# Minibinder design against an HTH TFE/IIEalpha-type domain-containing protein

Target, from a marine sediment metagenome (possibly one domain of the protein): MRIAMVAKRLDIHVNHVRKVLYALYENRVAGYRRARDEQSGWYLYYWRIEPERALEYFYNNKRLLLQKLEKRLEAERGTIFFGCGNGDQKLPFDLAAENDFKCPRCGGNLGPYDNSGVVAALERKVESLRQHLVGRHA

Starting binder: MTMDERFEEALRETFEELRELKEVWAFLRRSQGGSDDEDDEIMAEYDKNDEIFRILGLLFRLNEEA

Co-folded model of the target and the binder:
Amino acid sequence: MRIAMVAKRLDIHVNHVRKVLYALYENRVAGYRRARDEQSGWYLYYWRIEPERALEYFYNNKRLLLQKLEKRLEAERGTIFFGCGNGDQKLPFDLAAENDFKCPRCGGNLGPYDNSGVVAALERKVESLRQHLVGRHA
Amino acid sequence: MTMDERFEEALRETFEELRELKEVWAFLRRSQGGSDDEDDEIMAEYDKNDEIFRILGLLFRLNEEA
């Protein structure tokens, strides 16, 4: 498949498609062959993927996404947040103290923010992704 | 399971997971009460991954030899 045809079929800018293909090529997930066009005499470049390497790419990508989510979960668990109750940004203790426990947006008092809903949502998603990674084992 | 079936399943699951992860990060952004540069970078990374997987899916479906 030529770069221009990929861009047209997916409605993605040619420059974005080119950047992606070269990155996949450097990682050996994609390759190309060239063929001479008998009508024009020009070389045409046809891109292909290596299916086994692409599957490894999916697996590794999922692992990286899980790691980022786990890092965020740890941060949300390990931080005491403060908020004003008006839906403004919650602040960790140090930033709340720097603002004398006043919301920098609305000026309201900052009190302890109950982060348990956020933690529970993250825990569910982390567990779901872990199950998917383990489930492929069978 | 054939390579075609393995690849299509992996692709489908990856798109579903990307969509769900974007929703989780959007929820986190709302709970934070504003935009964070780190959160914006992660959302941009998901958009890049969406393009990559769409390109991989198209190329795989056209990888078949006639």

The 66-residue binder has two helices joined by a loop. Its first helix follows a helical stretch of the target from Pro51 through Phe58 to Arg72. Its second covers a hydrophobic patch including target Val20, Leu24, Ile49 and Tyr57, and its loop reaches target Gln89 and Lys90.

All structures and binding effects here are computed, and none is measured. Each step mutates the baseline, the best binder so far.

## 1. Glu45Phe

Glu45, in the binder's second helix, forms a salt bridge with target Lys68. The mutant is a poorer predicted binder. The ring lies against target Leu64, Leu65 and Lys68, but this apparently does not repay the lost charge pair and binder Tyr46's lost contact with target Leu65.

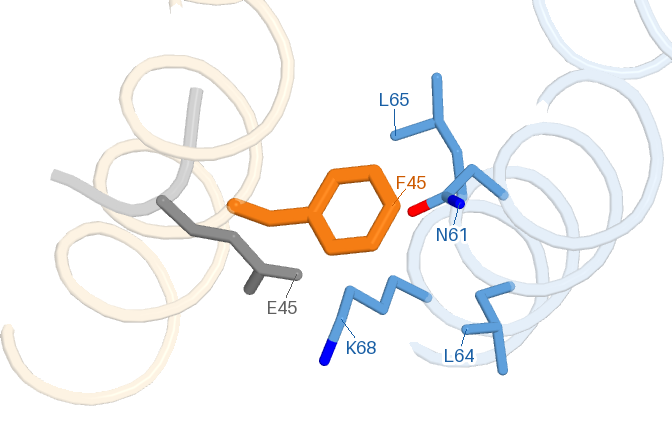
Glu45Phe near target Leu64, Leu65 and Lys68, with the old side chain gray, the new one orange and target residues blue. Only one of the repeated predictions is pictured each time, with dashes for its possible hydrogen bonds; the text counts only contacts that most of the models share.

## 2. Val24Arg

Val24, in the first helix, rests against target Lys125. The predicted effect is strongly negative. No reliable placement emerges for the binder, so the cause is uncertain, though repulsion from target Arg124 and Lys125 is plausible.

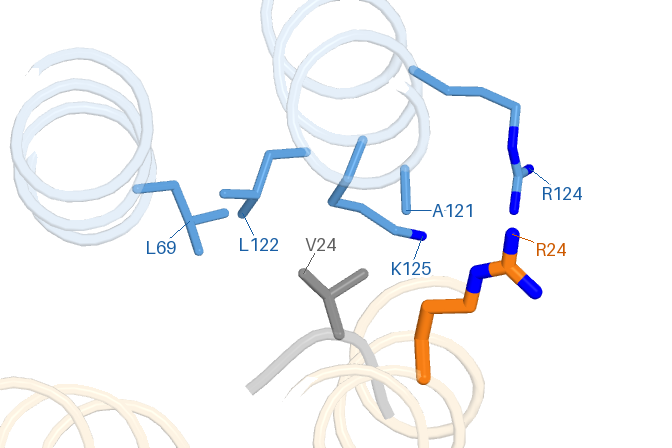
Val24Arg with target Leu122, Arg124 and Lys125.

## 3. Leu58Thr

Leu58, in the second helix, touches target Val6, Arg9 and Leu10. Predicted binding is essentially unchanged, and the baseline stays. Threonine reaches the same residues, suggesting that leucine's full bulk is unnecessary.

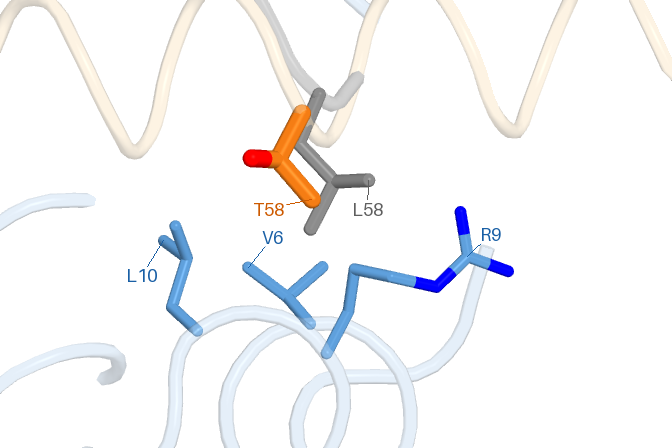
Leu58Thr with target Val6, Arg9 and Leu10.

## 4. Gln32Gly

In the loop, Gln32 contacts target Gln89 and hydrogen-bonds to the backbone of target Lys90. The mutant is a better predicted binder and becomes the baseline.

Glycine itself only grazes the target, but binder Ser31 takes over the backbone pairing with Lys90, and binder Arg29 gains a backbone hydrogen bond to Gln89. Glycine's flexibility probably lets the end of the helix settle against this target loop.

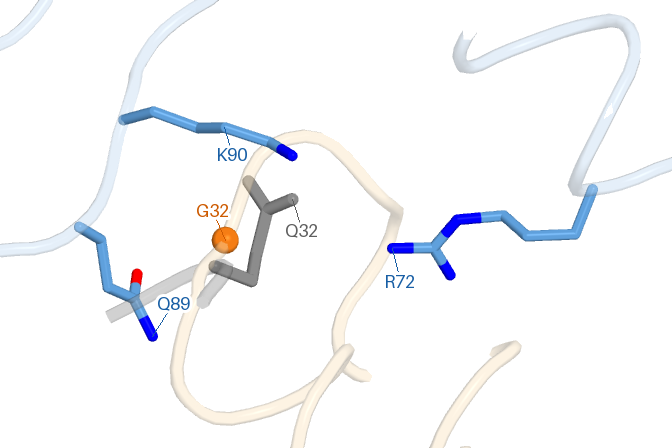
Gln32Gly with target Arg72, Gln89 and Lys90.

## 5. Ser35Tyr

Ser35 is a loop residue with no lasting target contact. Tyrosine gives a much poorer predicted binder. It touches target Gln89, but binder Arg29 loses its bond to that residue, and binder Trp25 and Leu28 leave target Arg72. The bulky ring seems to unsettle the neighboring contacts.

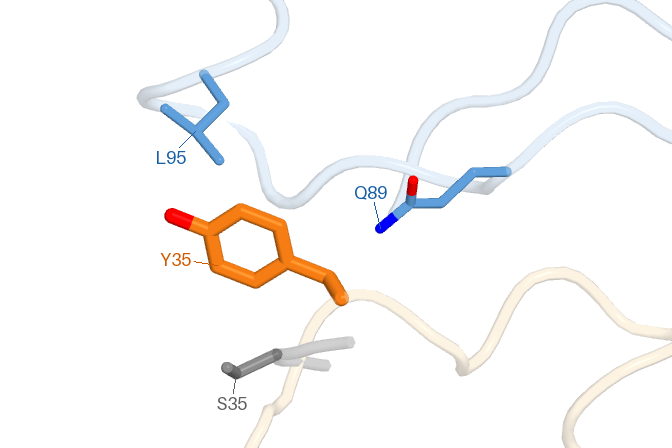
Ser35Tyr with target Gln89 and Leu95.

## 6. Ile52Phe

Ile52, in the second helix, sits against target Val20 and Tyr57. The predicted effect is positive, and Phe52 joins the baseline. The ring keeps both partners and adds target Leu24, probably filling this hydrophobic patch more completely.

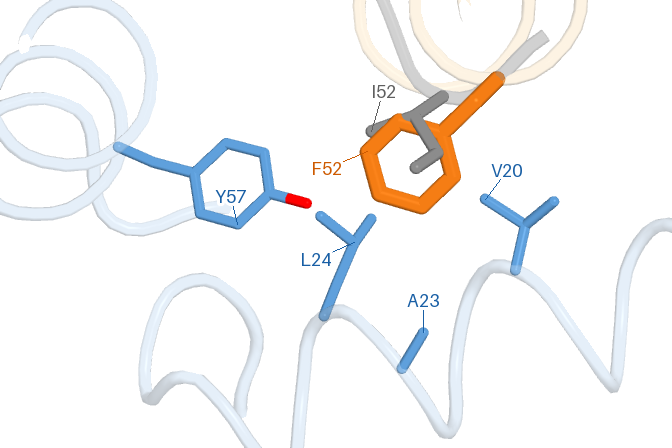
Ile52Phe with target Val20, Ala23, Leu24 and Tyr57.

## 7. Ser35Tyr

The same loop mutation is applied to the Phe52 baseline, where Ser35 still has no stable partner. Its predicted effect is strongly negative. Tyrosine only brushes target Gln89, while binder Phe7 and Glu17 lose their packing against target Phe58 and Lys62. The ring offers little, and the disturbance appears to extend along the first helix.

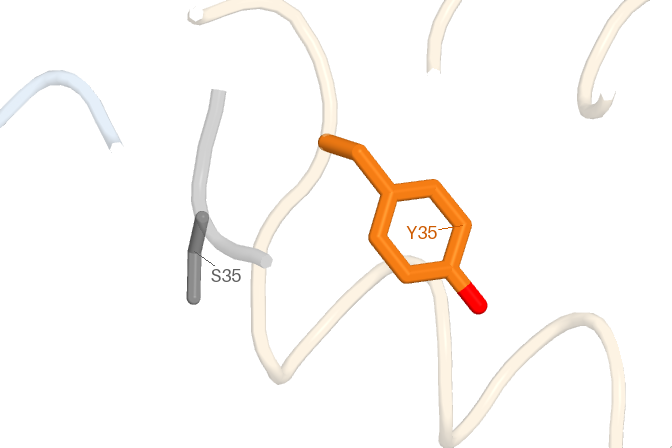
Ser35Tyr, with the old binder superimposed on the new pose.

## 8. Ser31Asn

Ser31 ends the first helix and makes hydrogen bonds to target Lys90, including a backbone-to-backbone one. The result is a far poorer predicted binder. Asn31 instead makes a backbone hydrogen bond to target Tyr113, and binder Arg29 releases target Gln89. Losing these ties to the target loop is the likely cost.

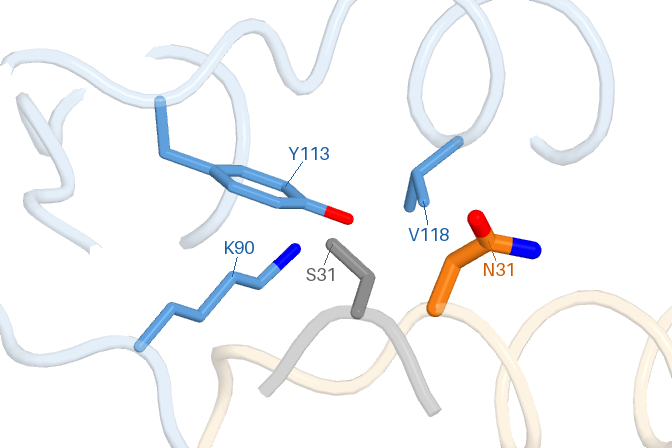
Ser31Asn with target Lys90, Tyr113 and Val118.

## 9. Glu13Gln, Thr14Ala, Glu45Phe and Asn63Gln

In the first helix, Glu13 forms salt bridges with target Lys62 and Arg136, and Thr14 touches target Phe58. In the second, Glu45 pairs with target Lys68, and Asn63 contacts target Arg48 and hydrogen-bonds to the backbone of target Ile49. Together the mutations make a better predicted binder, and all four enter the baseline.

Gln13 gives up its salt bridges, Ala14 still touches Phe58, and Gln63 keeps the old contacts while adding target Met1. Phe45 lies against target Leu65 and Lys68, as binder Glu41 and Glu38 form salt bridges with target Lys68 and Arg72. Glu41 may supply the charge pairing lost in step 1, but no single mutation can be credited.

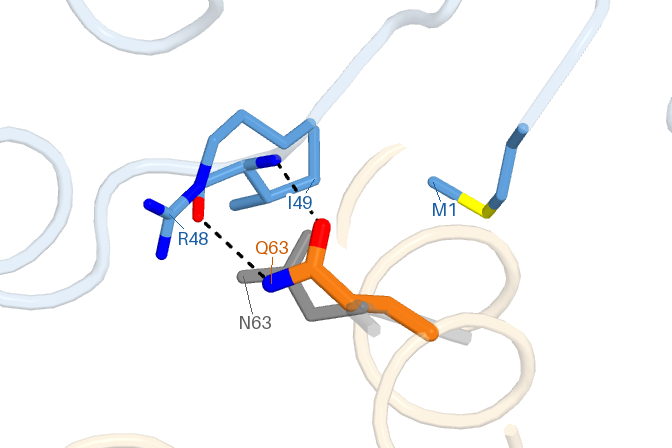
Asn63Gln with target Met1, Arg48 and Ile49.

## 10. Ser31Asn

In this baseline, Ser31 holds target Lys90 through the backbone alone. The predicted effect of asparagine is now neutral, and serine stays. Unlike in step 8, the backbone pairing survives, with added contacts to target Tyr113 and Val118. That pairing may matter more than the side chain.

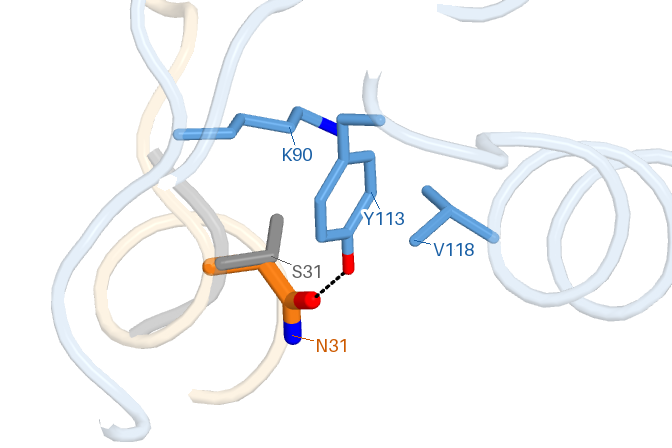
Ser31Asn beside target Lys90, Tyr113 and Val118.

## 11. Ser31Glu, Gly32Gln, Gly34Asn and Asn49Tyr

Ser31 pairs with target Lys90, Gly32 makes a backbone hydrogen bond to target Arg72, and Gly34 grazes that arginine. In the second helix, Asn49 hydrogen-bonds to target Tyr57. The combination is a much poorer predicted binder.

Glu31 bonds to target Lys90 and Tyr113, Gln32 takes the backbone pairing with Lys90, Asn34 hardly engages, and Tyr49 rests on target Asn61. Binder Trp25 and Leu28 both leave Arg72. Replacing the glycines may constrain the loop, consistent with step 4, although the individual effects cannot be separated.

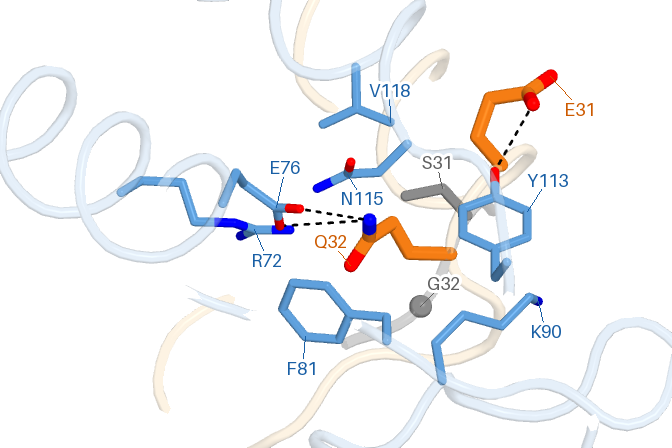
Gly32Gln and Ser31Glu with target Arg72, Lys90, Tyr113 and Val118.

## 12. Ser35Tyr

Loop residue Ser35 has no persistent target contact in this baseline either. Tyrosine makes a poorer predicted binder. It finds target Phe81 and Pro92, but binder Trp25 loses target Leu69 and Arg72, and binder Arg29 loses target Gln89. Accommodating the ring again seems to cost more than it adds.

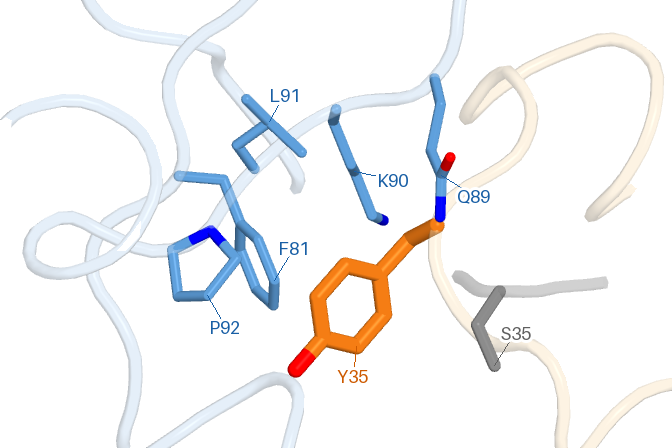
Ser35Tyr near target Phe81, Gln89 and Pro92, with the old binder superimposed on the new pose.

## 13. Glu23Arg

Glu23, in the first helix, has no consistent partner on the target. Reversing its charge leaves predicted binding about level, and the mutation is not kept. Arginine finds no partner either, which probably explains the tolerance.

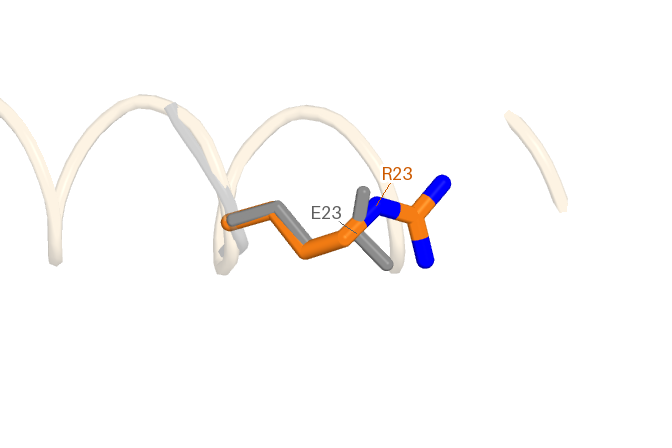
Close-up of Glu23Arg.

## 14. Ile55Thr

Ile55, in the second helix, leans on target Val20. The predicted effect is negative. Threonine makes no stable contact, and the binder adopts a different pose. A smaller, polar side chain probably anchors the helix less well on this hydrophobic surface.

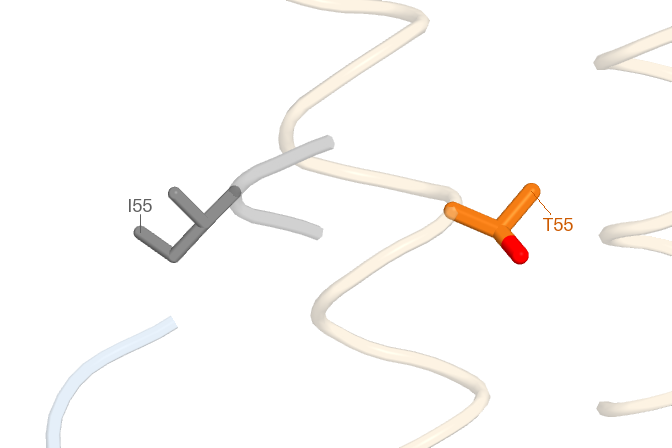
Ile55Thr, with the old binder superimposed on the new pose.

## 15. Leu62Met

Near the end of the second helix, Leu62 touches target Met1, Val6 and Arg9. The mutant is a comparable predicted binder, so leucine remains. Methionine keeps those partners and adds target Met5, suggesting that either hydrophobic side chain serves.

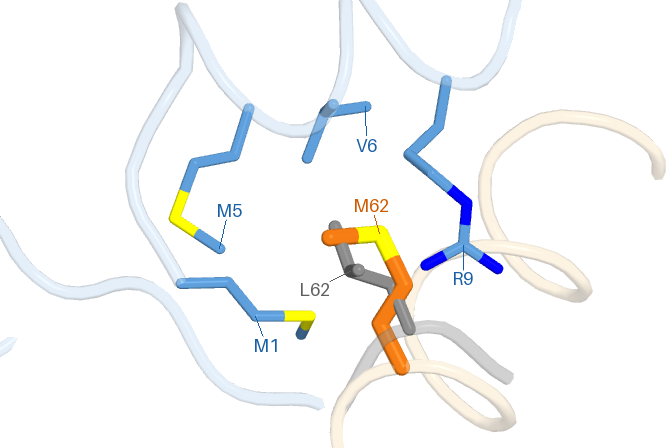
Leu62Met with target Met1, Met5, Val6 and Arg9.

## 16. Val24Arg, Phe53Val, Gln63Pro and Glu65Asp

Val24, in the first helix, contacts target Lys125. In the second, Phe53 lies against target Tyr57 and Phe58, Gln63 contacts target Met1, Arg48 and Ile49, and Glu65 forms a salt bridge with target Arg9. The predicted effect is strongly negative.

Arg24 sits near the like charge of target Arg124, Val53 scarcely reaches Phe58, Pro63 has no stable contact, and Asp65 loses the salt bridge. Val24Arg is damaging alone in step 2. Lost aromatic packing and a helix-disrupting proline may add to the harm, but their shares are unknown.

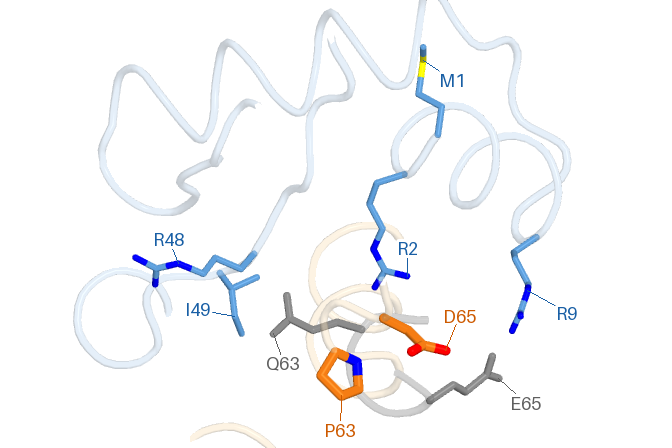
Gln63Pro and Glu65Asp with target Met1, Arg9, Arg48 and Ile49.

## The final design

The best design is the baseline from step 9: MTMDERFEEALRQAFEELRELKEVWAFLRRSGGGSDDEDDEIMAFYDKNDEFFRILGLLFRLQEEA

It carries Glu13Gln, Thr14Ala, Gln32Gly, Glu45Phe, Ile52Phe and Asn63Gln. It is a far better predicted binder than the start, with a confidently modelled interface.

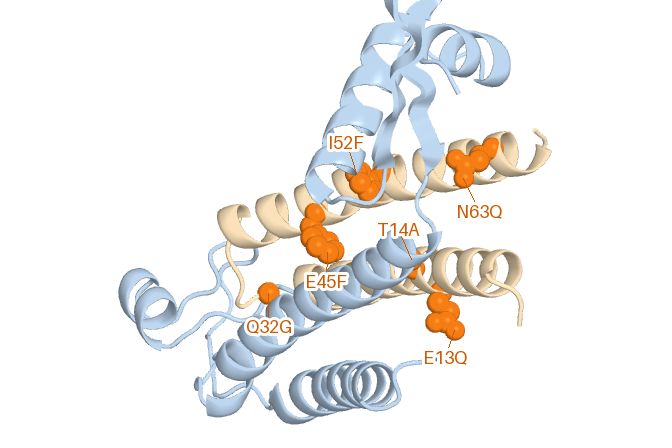
The final complex, with the target pale blue, the binder pale orange and side chains that differ from the start as orange spheres.

## What the target wants

The predictions favor a hydrophobic face across both binder helices. Phe52 and Ile55 cover the patch around target Val20, where the mutations support an aromatic ring at 52 and a branched, nonpolar residue at 55. Binder Phe7, Leu11, Phe53 and Leu56 surround target Phe58, while Leu59 and Phe60 cover target Ile49, though none of these is tested alone. Binder positions 23, 58 and 62 tolerate the substitutions tried.

Around this core, the favored design pairs binder Glu17, Glu38, Glu41 and Glu65 with target Lys62, Arg72, Lys68 and Arg9, respectively. It also keeps binder Trp25 and Leu28 against target Arg72, and uses glycine at 32, with the nearby backbone bonded to target Lys90.

The predictions disfavor arginine at binder position 24, tyrosine at 35 and threonine at 55. Phe45 and Asn31 depend on the surrounding sequence, so each needs checking in the design that will carry it.